Side-chain swaps in a minibinder against a YD repeat-containing protein

The target is a YD repeat-containing protein from Pseudomonadota, and the sequence used here may be a single domain of it. The binding site spreads over several strands and their neighbouring loops, mixing hydrophobic side chains with charged and polar ones.

Target sequence: MRAMETKASQSLRYFTTYTGVALPFRLVNPIEEAELANRNTFIRASFDESGALIAFDKIVYGEIELSHRYAYDENGTLVGAEIVMPEEEPVVLRFDGAAAVSET

Starting minibinder, 90 residues long: MSEEELAEEADRAALKRLQKVAIREAERFLKRKAEHYKRVGPSEVSEDEFEFLFALYKIIYGGLGEMSDEEVKKKLKRDVEEFERRVRAQ

Predicted starting complex, target first:
Amino acid sequence: MRAMETKASQSLRYFTTYTGVALPFRLVNPIEEAELANRNTFIRASFDESGALIAFDKIVYGEIELSHRYAYDENGTLVGAEIVMPEEEPVVLRFDGAAAVSET
Amino acid sequence: MSEEELAEEADRAALKRLQKVAIREAERFLKRKAEHYKRVGPSEVSEDEFEFLFALYKIIYGGLGEMSDEEVKKKLKRDVEEFERRVRAQ
């Protein structure tokens, strides 16, 4: 039995926090998977081949407390985001250029 | 209405949406921190946790230029100290 997605540790990156007042957020202070055991709060993230952030989870005391998921057009421009917190309605944002244009 | 004015209105609307999320996220984080404290004993807001809260506070209070990063950080330090005082008094 192959360990399921052990190479996923290479496709997943971890950070201590994020910054930004507009989407997508920038993830800050990369950390190694081995460091996670000593932390109450951290970010688990995935990036596409071009290095664009496509999703992250904020983990607090072992549970997901916030998730972002981003969609980009073929030019790498952000066109959508979905923000989810437990027991909350998802927040869906769409962007035309640099600005949000609608929500549901 | 000019193209610049439409873009500014859209930016404000997006920021308001992010602010609502950030407020909820900060509230949930501090609640989870307090619950954890009650179960496993006293702990302070760590540097990493402070940086998370700082990112949220910048969205909530600094996103429209209302407060500088330094003013936001001072407010956060005060709020964290109050939080820690409150949870220790329990």
């Amino acid at each position: 039995m192959r360990a399921m997605e052990t190479k996923a540790s290479q496709s997943l990156r971890y950070f201590t926090t994020y910054t930004g007042v507009a989407l997508p957020f920038r993830l800050v202070n990369p950390i190694e998977e081995a460091e996670l055991a000593n932390r109450n709060t951290f970010i688990r993230a995935s990036f596409d081949e071009s290095g664009a952030l496509i999703a992250f989870d904020k983990i607090v005391y072992g549970e997901i407390e916030l998730s972002h998921r981003y969609a980009y057009d073929e030019n790498g421009t952000l066109v959508g985001a979905e923000i989810v917190m437990p027991e909350e309605e998802p927040v869906v944002l769409r962007f035309d250029g640099a600005a949000a244009v609608s929500e549901t | 209405m000019s193209e610049e004015e439409l873009a500014e209105e859209a930016d404000r609307a997006a920021l308001k949406r992010l602010q609502k999320v950030a407020i909820r996220e900060a509230e949930r984080f501090l609640k989870r921190k307090a619950e954890h404290y009650k179960r496993v004993g006293p702990s302070e807001v760590s540097e990493d946790e402070f940086e998370f809260l700082f990112a949220l506070y910048k969205i909530i209070y600094g996103g429209l230029g209302e407060m500088s990063d330094e003013e936001v950080k001072k407010k956060l330090k005060r709020d964290v100290e109050e939080f820690e005082r409150r949870v220790r008094a329990q």

The binder meets the site with two helices. Helix 1 runs past the target's Leu23, Met85, Glu65 and Tyr61, while helix 2 lies along its Arg39, Lys58, Tyr18 and Phe25. All structures and changes in binding described here come from computation, not measurement. Each candidate is made from and compared with the parent sequence, meaning the best design so far.

The first candidate has serine in place of Glu49 and tryptophan in place of Phe52, both on helix 2. Predicted binding is about the same. Glu49 only grazes the target, and serine makes no lasting contact. The tryptophan keeps the phenylalanine's contacts with target Tyr18 and Lys58 and adds Thr17 and Ile43, but the pair brings no net benefit and is set aside.

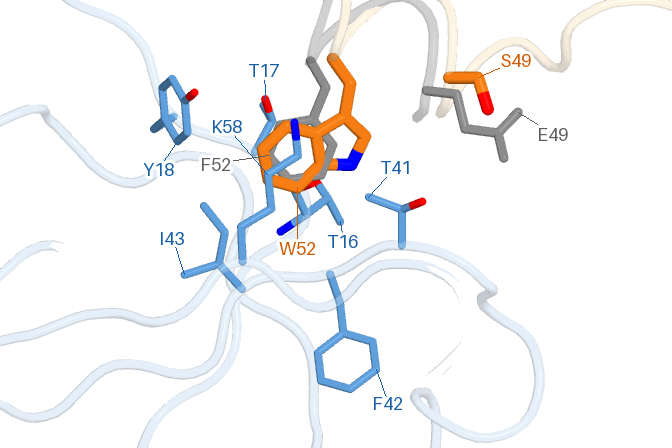
Tryptophan in place of Phe52 and serine in place of Glu49, with target Thr17, Tyr18, Ile43 and Lys58; old side chains are gray, new ones orange and target residues blue. The close-ups each come from a single predicted structure, whose polar contacts are dashed; the text goes by what most predictions agree on, which may be fewer bonds.

Next, tryptophan in place of Phe52 is paired with glutamate in place of Ala14 on helix 1. This candidate is predicted to bind more tightly. Where alanine hardly reaches the target, glutamate lies against its Ala22 and Phe95 and hydrogen bonds to the backbone of its Leu23. Trp52 here rests on target Lys58 and lets go of Tyr18. The backbone bond is a plausible source of the gain, though neither swap is tested alone. Both enter the parent sequence.

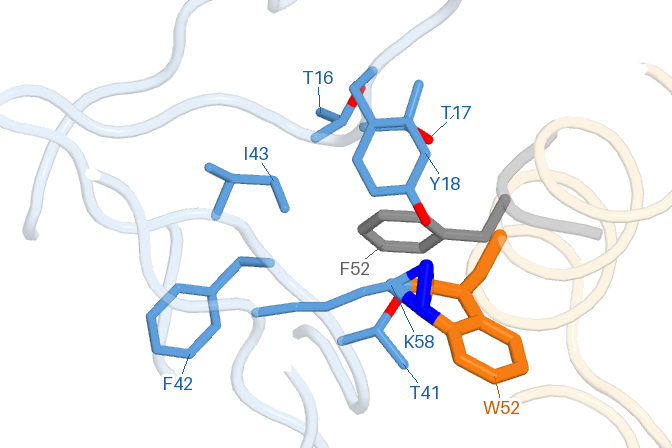
Tryptophan in place of Phe52, shown with target Tyr18, Thr41, Ile43 and Lys58.

Phenylalanine in place of Asp11, early in helix 1, is expected to hurt. The aspartate has no stable partner, whereas the ring settles against target Val21 and Ala22. Farther away, however, binder Asp48 and Glu49 lose contacts with target Thr41 and Asn40. Those losses may outweigh the added hydrophobic contact, and the swap is not kept.

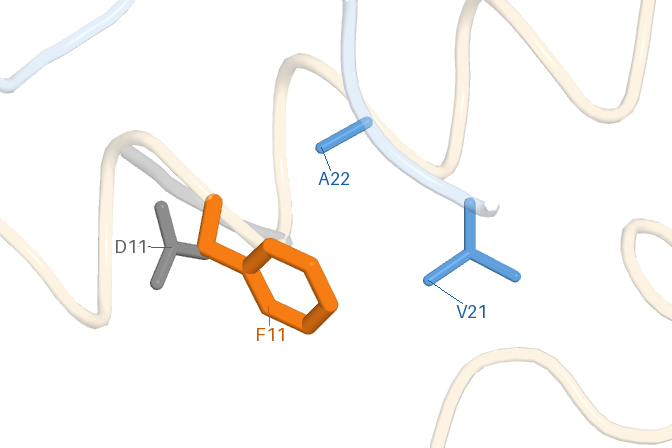
Phenylalanine in place of Asp11, beside target Val21 and Ala22.

With lysine in place of Arg32 on helix 1, the design is predicted to bind more tightly. Arginine forms a salt bridge with target Glu65 and a hydrogen bond to the backbone of Val60. Lysine gives up that bond but pairs with both Glu63 and Glu65 and lies against Tyr61. Its compact charged tip probably fits this acidic pair better. Lys32 is carried forward.

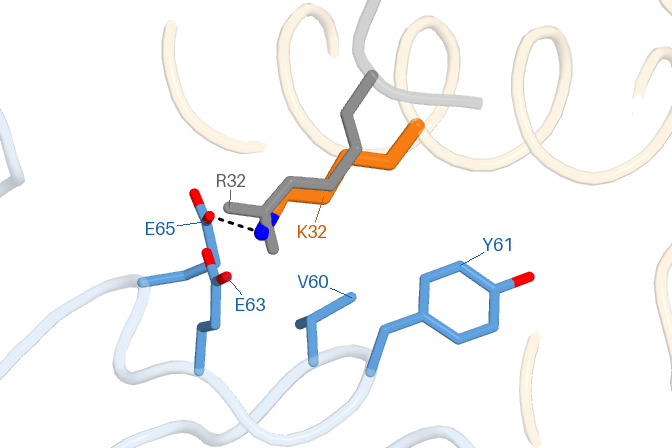
Lysine in place of Arg32, among target Val60, Tyr61, Glu63 and Glu65.

Serine in place of Trp52 is expected to help. In the current parent sequence, the tryptophan touches target Thr41, Phe42, Ile43, Lys58 and Val60, and serine trades this packing for a hydrogen bond to Lys58. A reasonable inference is that a small polar group suits the space beside that charged residue better than a bulky ring does. More contact need not mean a better fit. Ser52 joins the parent sequence.

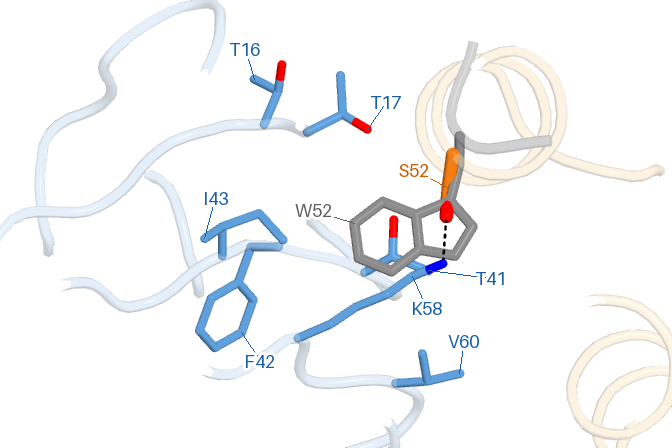
Serine in place of Trp52, with target Thr41, Phe42, Ile43, Lys58 and Val60.

Asparagine in place of Ser52 leaves predicted binding essentially unchanged. The hydrogen bond to target Lys58 gives way to bonds with Thr17 and the backbone of Thr16, while the side chain still touches Lys58. The position seems to accept either modest polar residue, and serine stays.

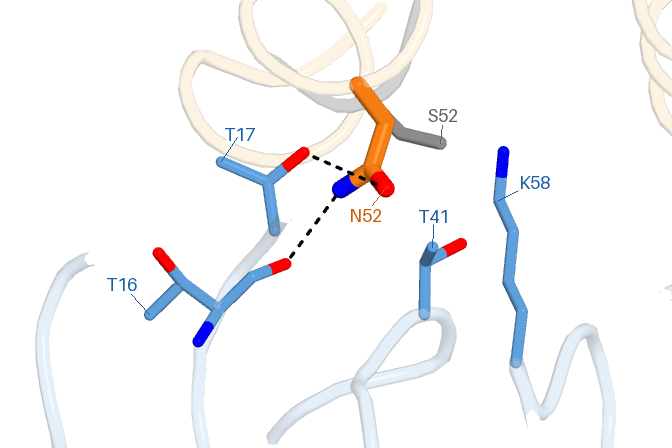
Asparagine in place of Ser52, near target Thr16, Thr17, Thr41 and Lys58.

A candidate with isoleucine in place of Leu15 and lysine in place of Arg28, both on helix 1, is predicted to bind more weakly. Position 15 has little contact either way. Arg28 forms a salt bridge with target Glu65, whereas lysine turns to Glu88 and the backbone of Pro86. Binder Glu14 also loses its bond to target Leu23. Either swap could be responsible, and both are dropped. Even conservative exchanges can rearrange an interface.

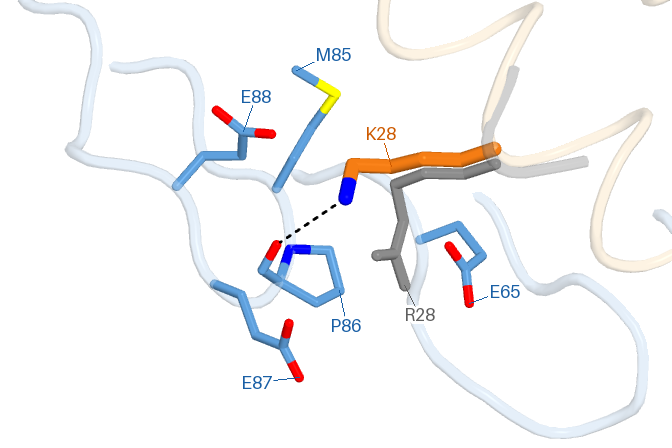
Lysine in place of Arg28, with target Glu65, Met85, Pro86 and Glu88.

Phenylalanine in place of Ile59, on helix 2, is expected to hurt a great deal. Isoleucine rests against target Phe25, and the new ring reaches Gly20 and Val21 of that loop as well. Meanwhile, helix 1 loses contacts with target Ala22 and Met85. The ring may be too large for this spot and shift the binder, so Ile59 remains.

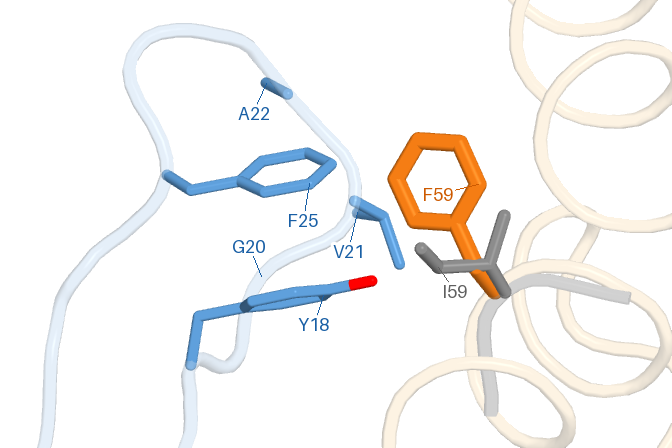
Phenylalanine in place of Ile59, beside target Gly20, Val21 and Phe25.

Leucine in place of the binder's Val21, together with alanine in place of Glu51, makes no clear difference to predicted binding. On helix 1, valine touches target Ile83 and Met85, while leucine touches Ile83 and Val91, exchanging one hydrophobic contact for another. Position 51, on helix 2, only brushes target Thr17 in either form. The parent sequence stands.

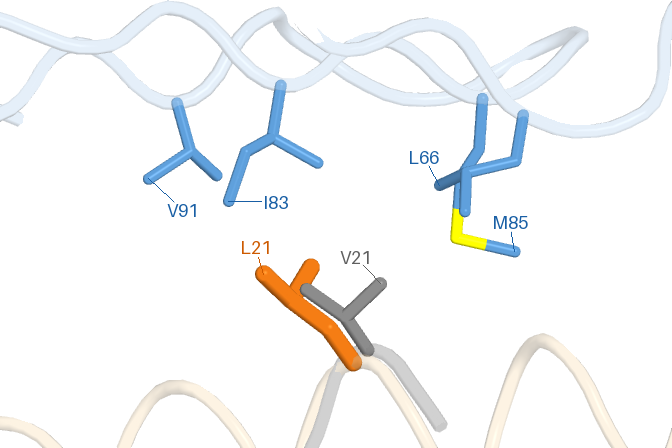
Leucine in place of binder Val21, facing target Leu66, Ile83, Met85 and Val91.

Another candidate has phenylalanine in place of Glu25 on helix 1 and methionine in place of Leu64 in a loop. It is predicted to bind far more weakly. In the parent sequence, Glu25 hydrogen bonds to target Tyr18, pairs with Lys58 and lies against Leu66 and Met85, while Leu64 scarcely meets the target. The candidate cannot be placed reliably, so its contacts are unknown. Losing the glutamate's polar bonds is the likelier cause, but the swaps are not separated. Neither is kept.

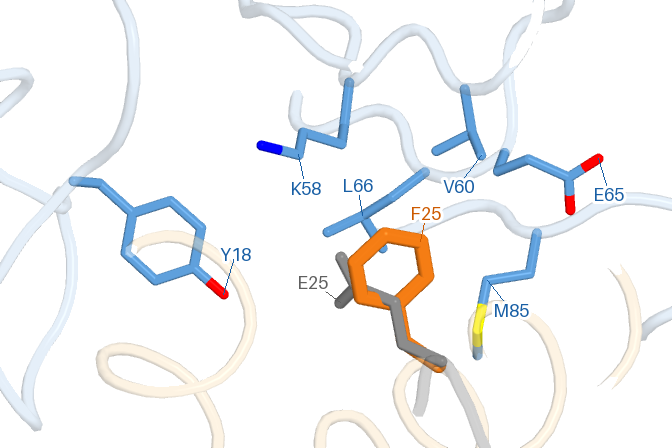
Phenylalanine in place of Glu25, with target Tyr18, Lys58, Leu66 and Met85.

Tryptophan in place of Glu14 and serine in place of Val21, both on helix 1, are together expected to hurt. Tryptophan reaches target Leu23 and Leu93 and bonds to the backbone of the target's Val21, but the bond to the Leu23 backbone is gone. Serine gives up most of the valine's contact with target Ile83 and Met85, a patch that offers little to a hydroxyl. Either loss could matter, and the parent sequence is retained.

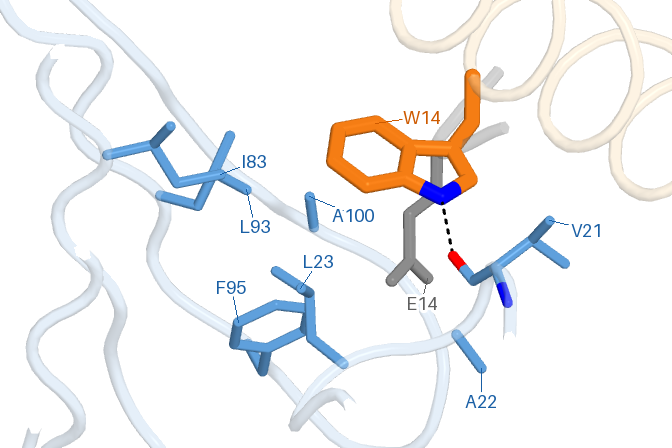
Tryptophan in place of Glu14, near target Val21, Ala22, Leu23 and Leu93.

With glycine in place of Ala10 and tryptophan in place of Phe29, binding is predicted to stay level. Both sit on helix 1. Position 10 remains at the fringe of the interface, and the tryptophan only skims target Val60, on which the phenylalanine rests. The larger ring finds no new partner, and neither swap is adopted.

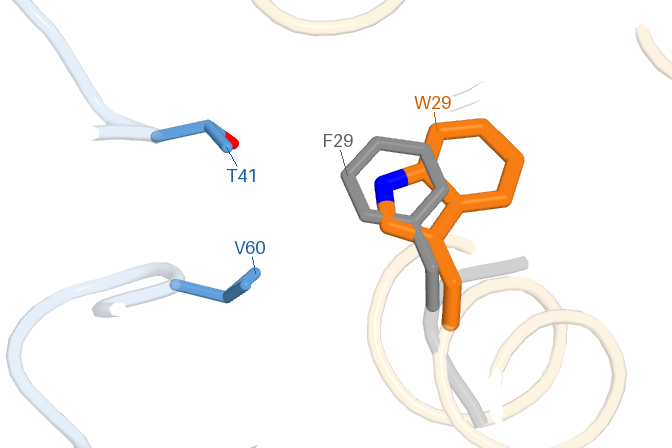
Tryptophan in place of Phe29, beside target Thr41 and Val60.

Isoleucine in place of the binder's Val21 is expected neither to help nor to hurt. Like leucine, it keeps contact with target Ile83 and exchanges Met85 for Val91. This patch appears to accept several branched hydrophobic side chains about equally, and valine stays.

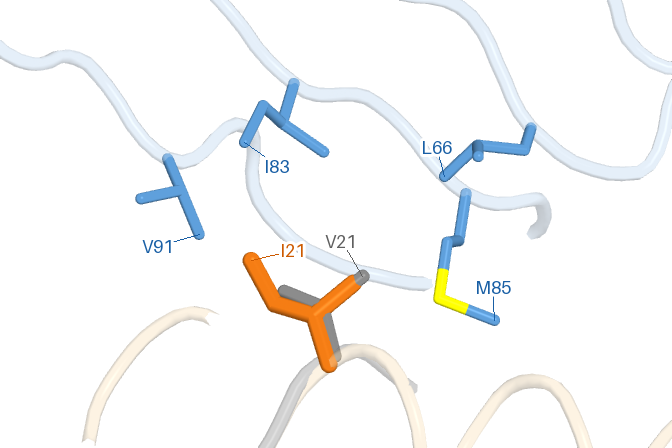
Isoleucine in place of binder Val21, facing target Ile83, Met85 and Val91.

Serine in place of Arg17 and valine in place of Arg28, both on helix 1, give about the same predicted binding. Position 17 touches the target strand around Val91 and Leu93 only lightly, before and after. Val28 still meets target Glu65, but without the salt bridge or the contacts with Met85 and Pro86. That bridge therefore seems dispensable, so its loss alone is unlikely to explain the earlier result with Lys28. Both arginines remain.

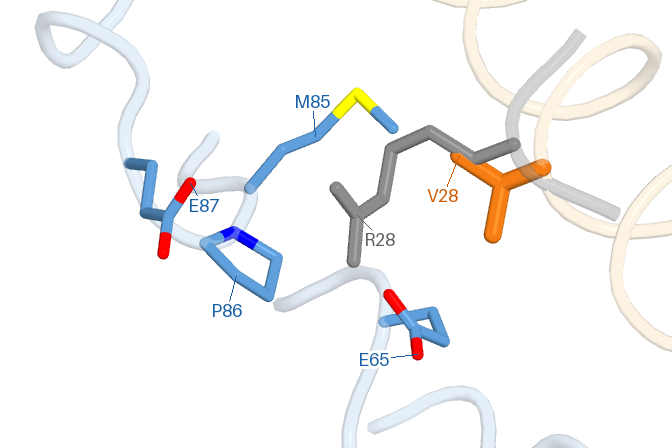
Valine in place of Arg28, with target Glu65, Met85 and Pro86.

Phenylalanine in place of Asp11 returns, now with isoleucine in place of Leu56 on helix 2. The candidate is predicted to bind more tightly. Unlike the aspartate, Phe11 grazes target Val21 and Ala22, while position 56 brushes target Tyr18 and Lys58 in either form. Elsewhere, binder Glu51 gains a salt bridge with target Arg39. The swapped residues' own contacts do not explain the gain. Phe11 alone is expected to hurt in an earlier parent sequence, so its partner swap or the changed background may matter. Both swaps are carried forward.

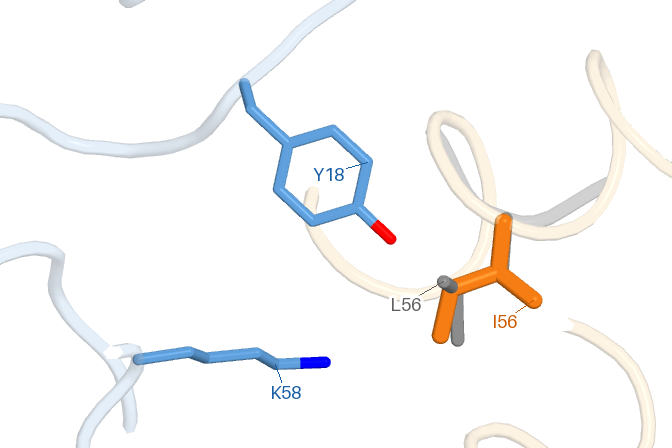
Isoleucine in place of Leu56, near target Tyr18 and Lys58.

Putting isoleucine in place of both Arg24 and Lys33 on helix 1 has no appreciable effect on predicted binding. Ile24 stays against target Met85 and touches Glu88, though it cannot form the arginine's salt bridge there. Ile33 loses the lysine's hydrogen bond to target Tyr61. Such polar links may be worth little where water competes for them. The pair is not kept.

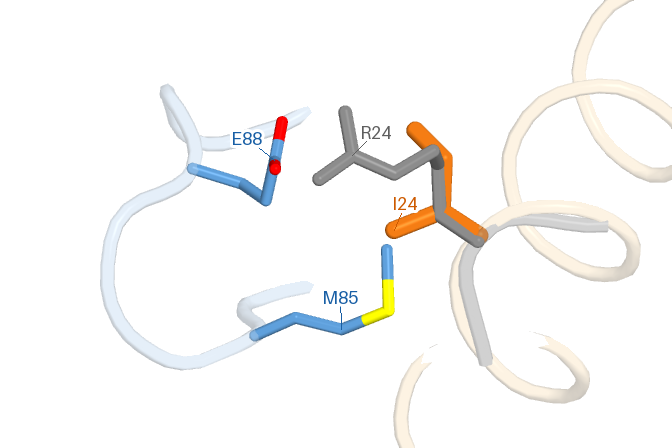
Isoleucine in place of Arg24, beside target Met85 and Glu88.

Isoleucine in place of Lys33, taken alone, is also predicted to be neutral. The hydrogen bond to target Tyr61 again fades to a glancing contact. This suggests that the two preceding swaps are each tolerated, and that neither is masking the other. Lys33 stays.

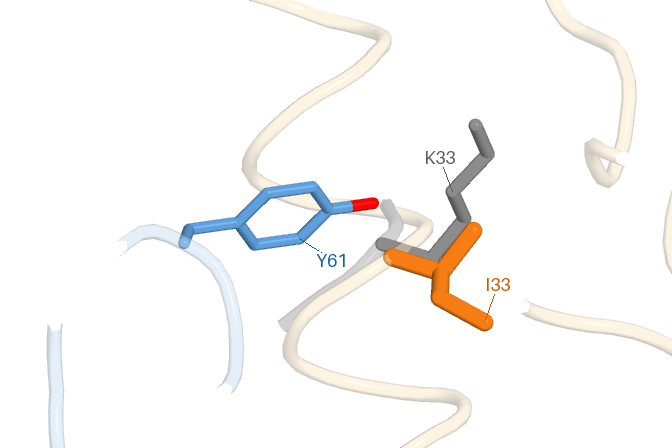
Isoleucine in place of Lys33, next to target Tyr61.

The best design overall has this sequence: MSEEELAEEAFRAELKRLQKVAIREAERFLKKKAEHYKRVGPSEVSEDEFESLFAIYKIIYGGLGEMSDEEVKKKLKRDVEEFERRVRAQ

It differs from the start by Phe11, Glu14, Lys32, Ser52 and Ile56. It is predicted to bind far more tightly than the starting design, and its interface is modelled with confidence.

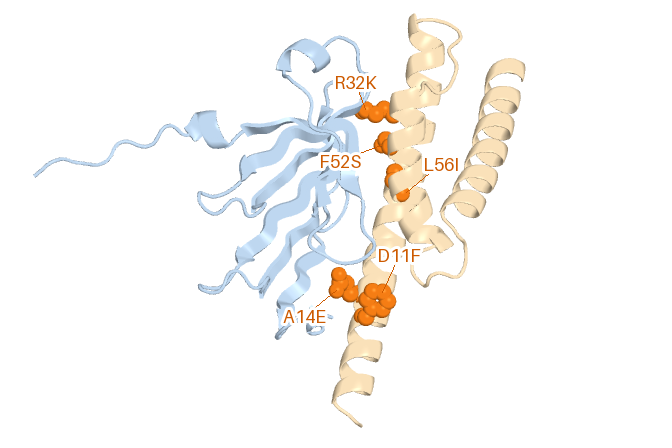
The whole final complex, with the target pale blue, the binder pale orange and the side chains that differ from the start as orange spheres.

Against this target, the predictions favor a first helix that combines well-placed charges with hydrophobic packing. Glutamate at 14 bonds to the backbone of target Leu23, glutamate at 25 engages target Tyr18 and Lys58, and lysine at 32 pairs with target Glu63 and Glu65. Of these, only the lysine is supported by a single swap. Between them, binder Leu18 covers target Ala22 and Leu23, and position 21 takes valine, leucine or isoleucine against target Ile83.

On helix 2, the predictions favor serine or asparagine at 52, beside target Lys58, and isoleucine at 59, against target Phe25. Binder Asp48, Glu49 and Glu51 form a polar network around target Arg39, Asn40 and Thr41. Phe11 and Ile56 are favored as a pair, while positions 24 and 33 tolerate losing their charge. The choices to avoid, as predicted, are phenylalanine at 59 and tryptophan at 52 and, less certainly because they come from paired swaps, aromatic rings at 14 or 25, serine at 21, and isoleucine at 15 with lysine at 28.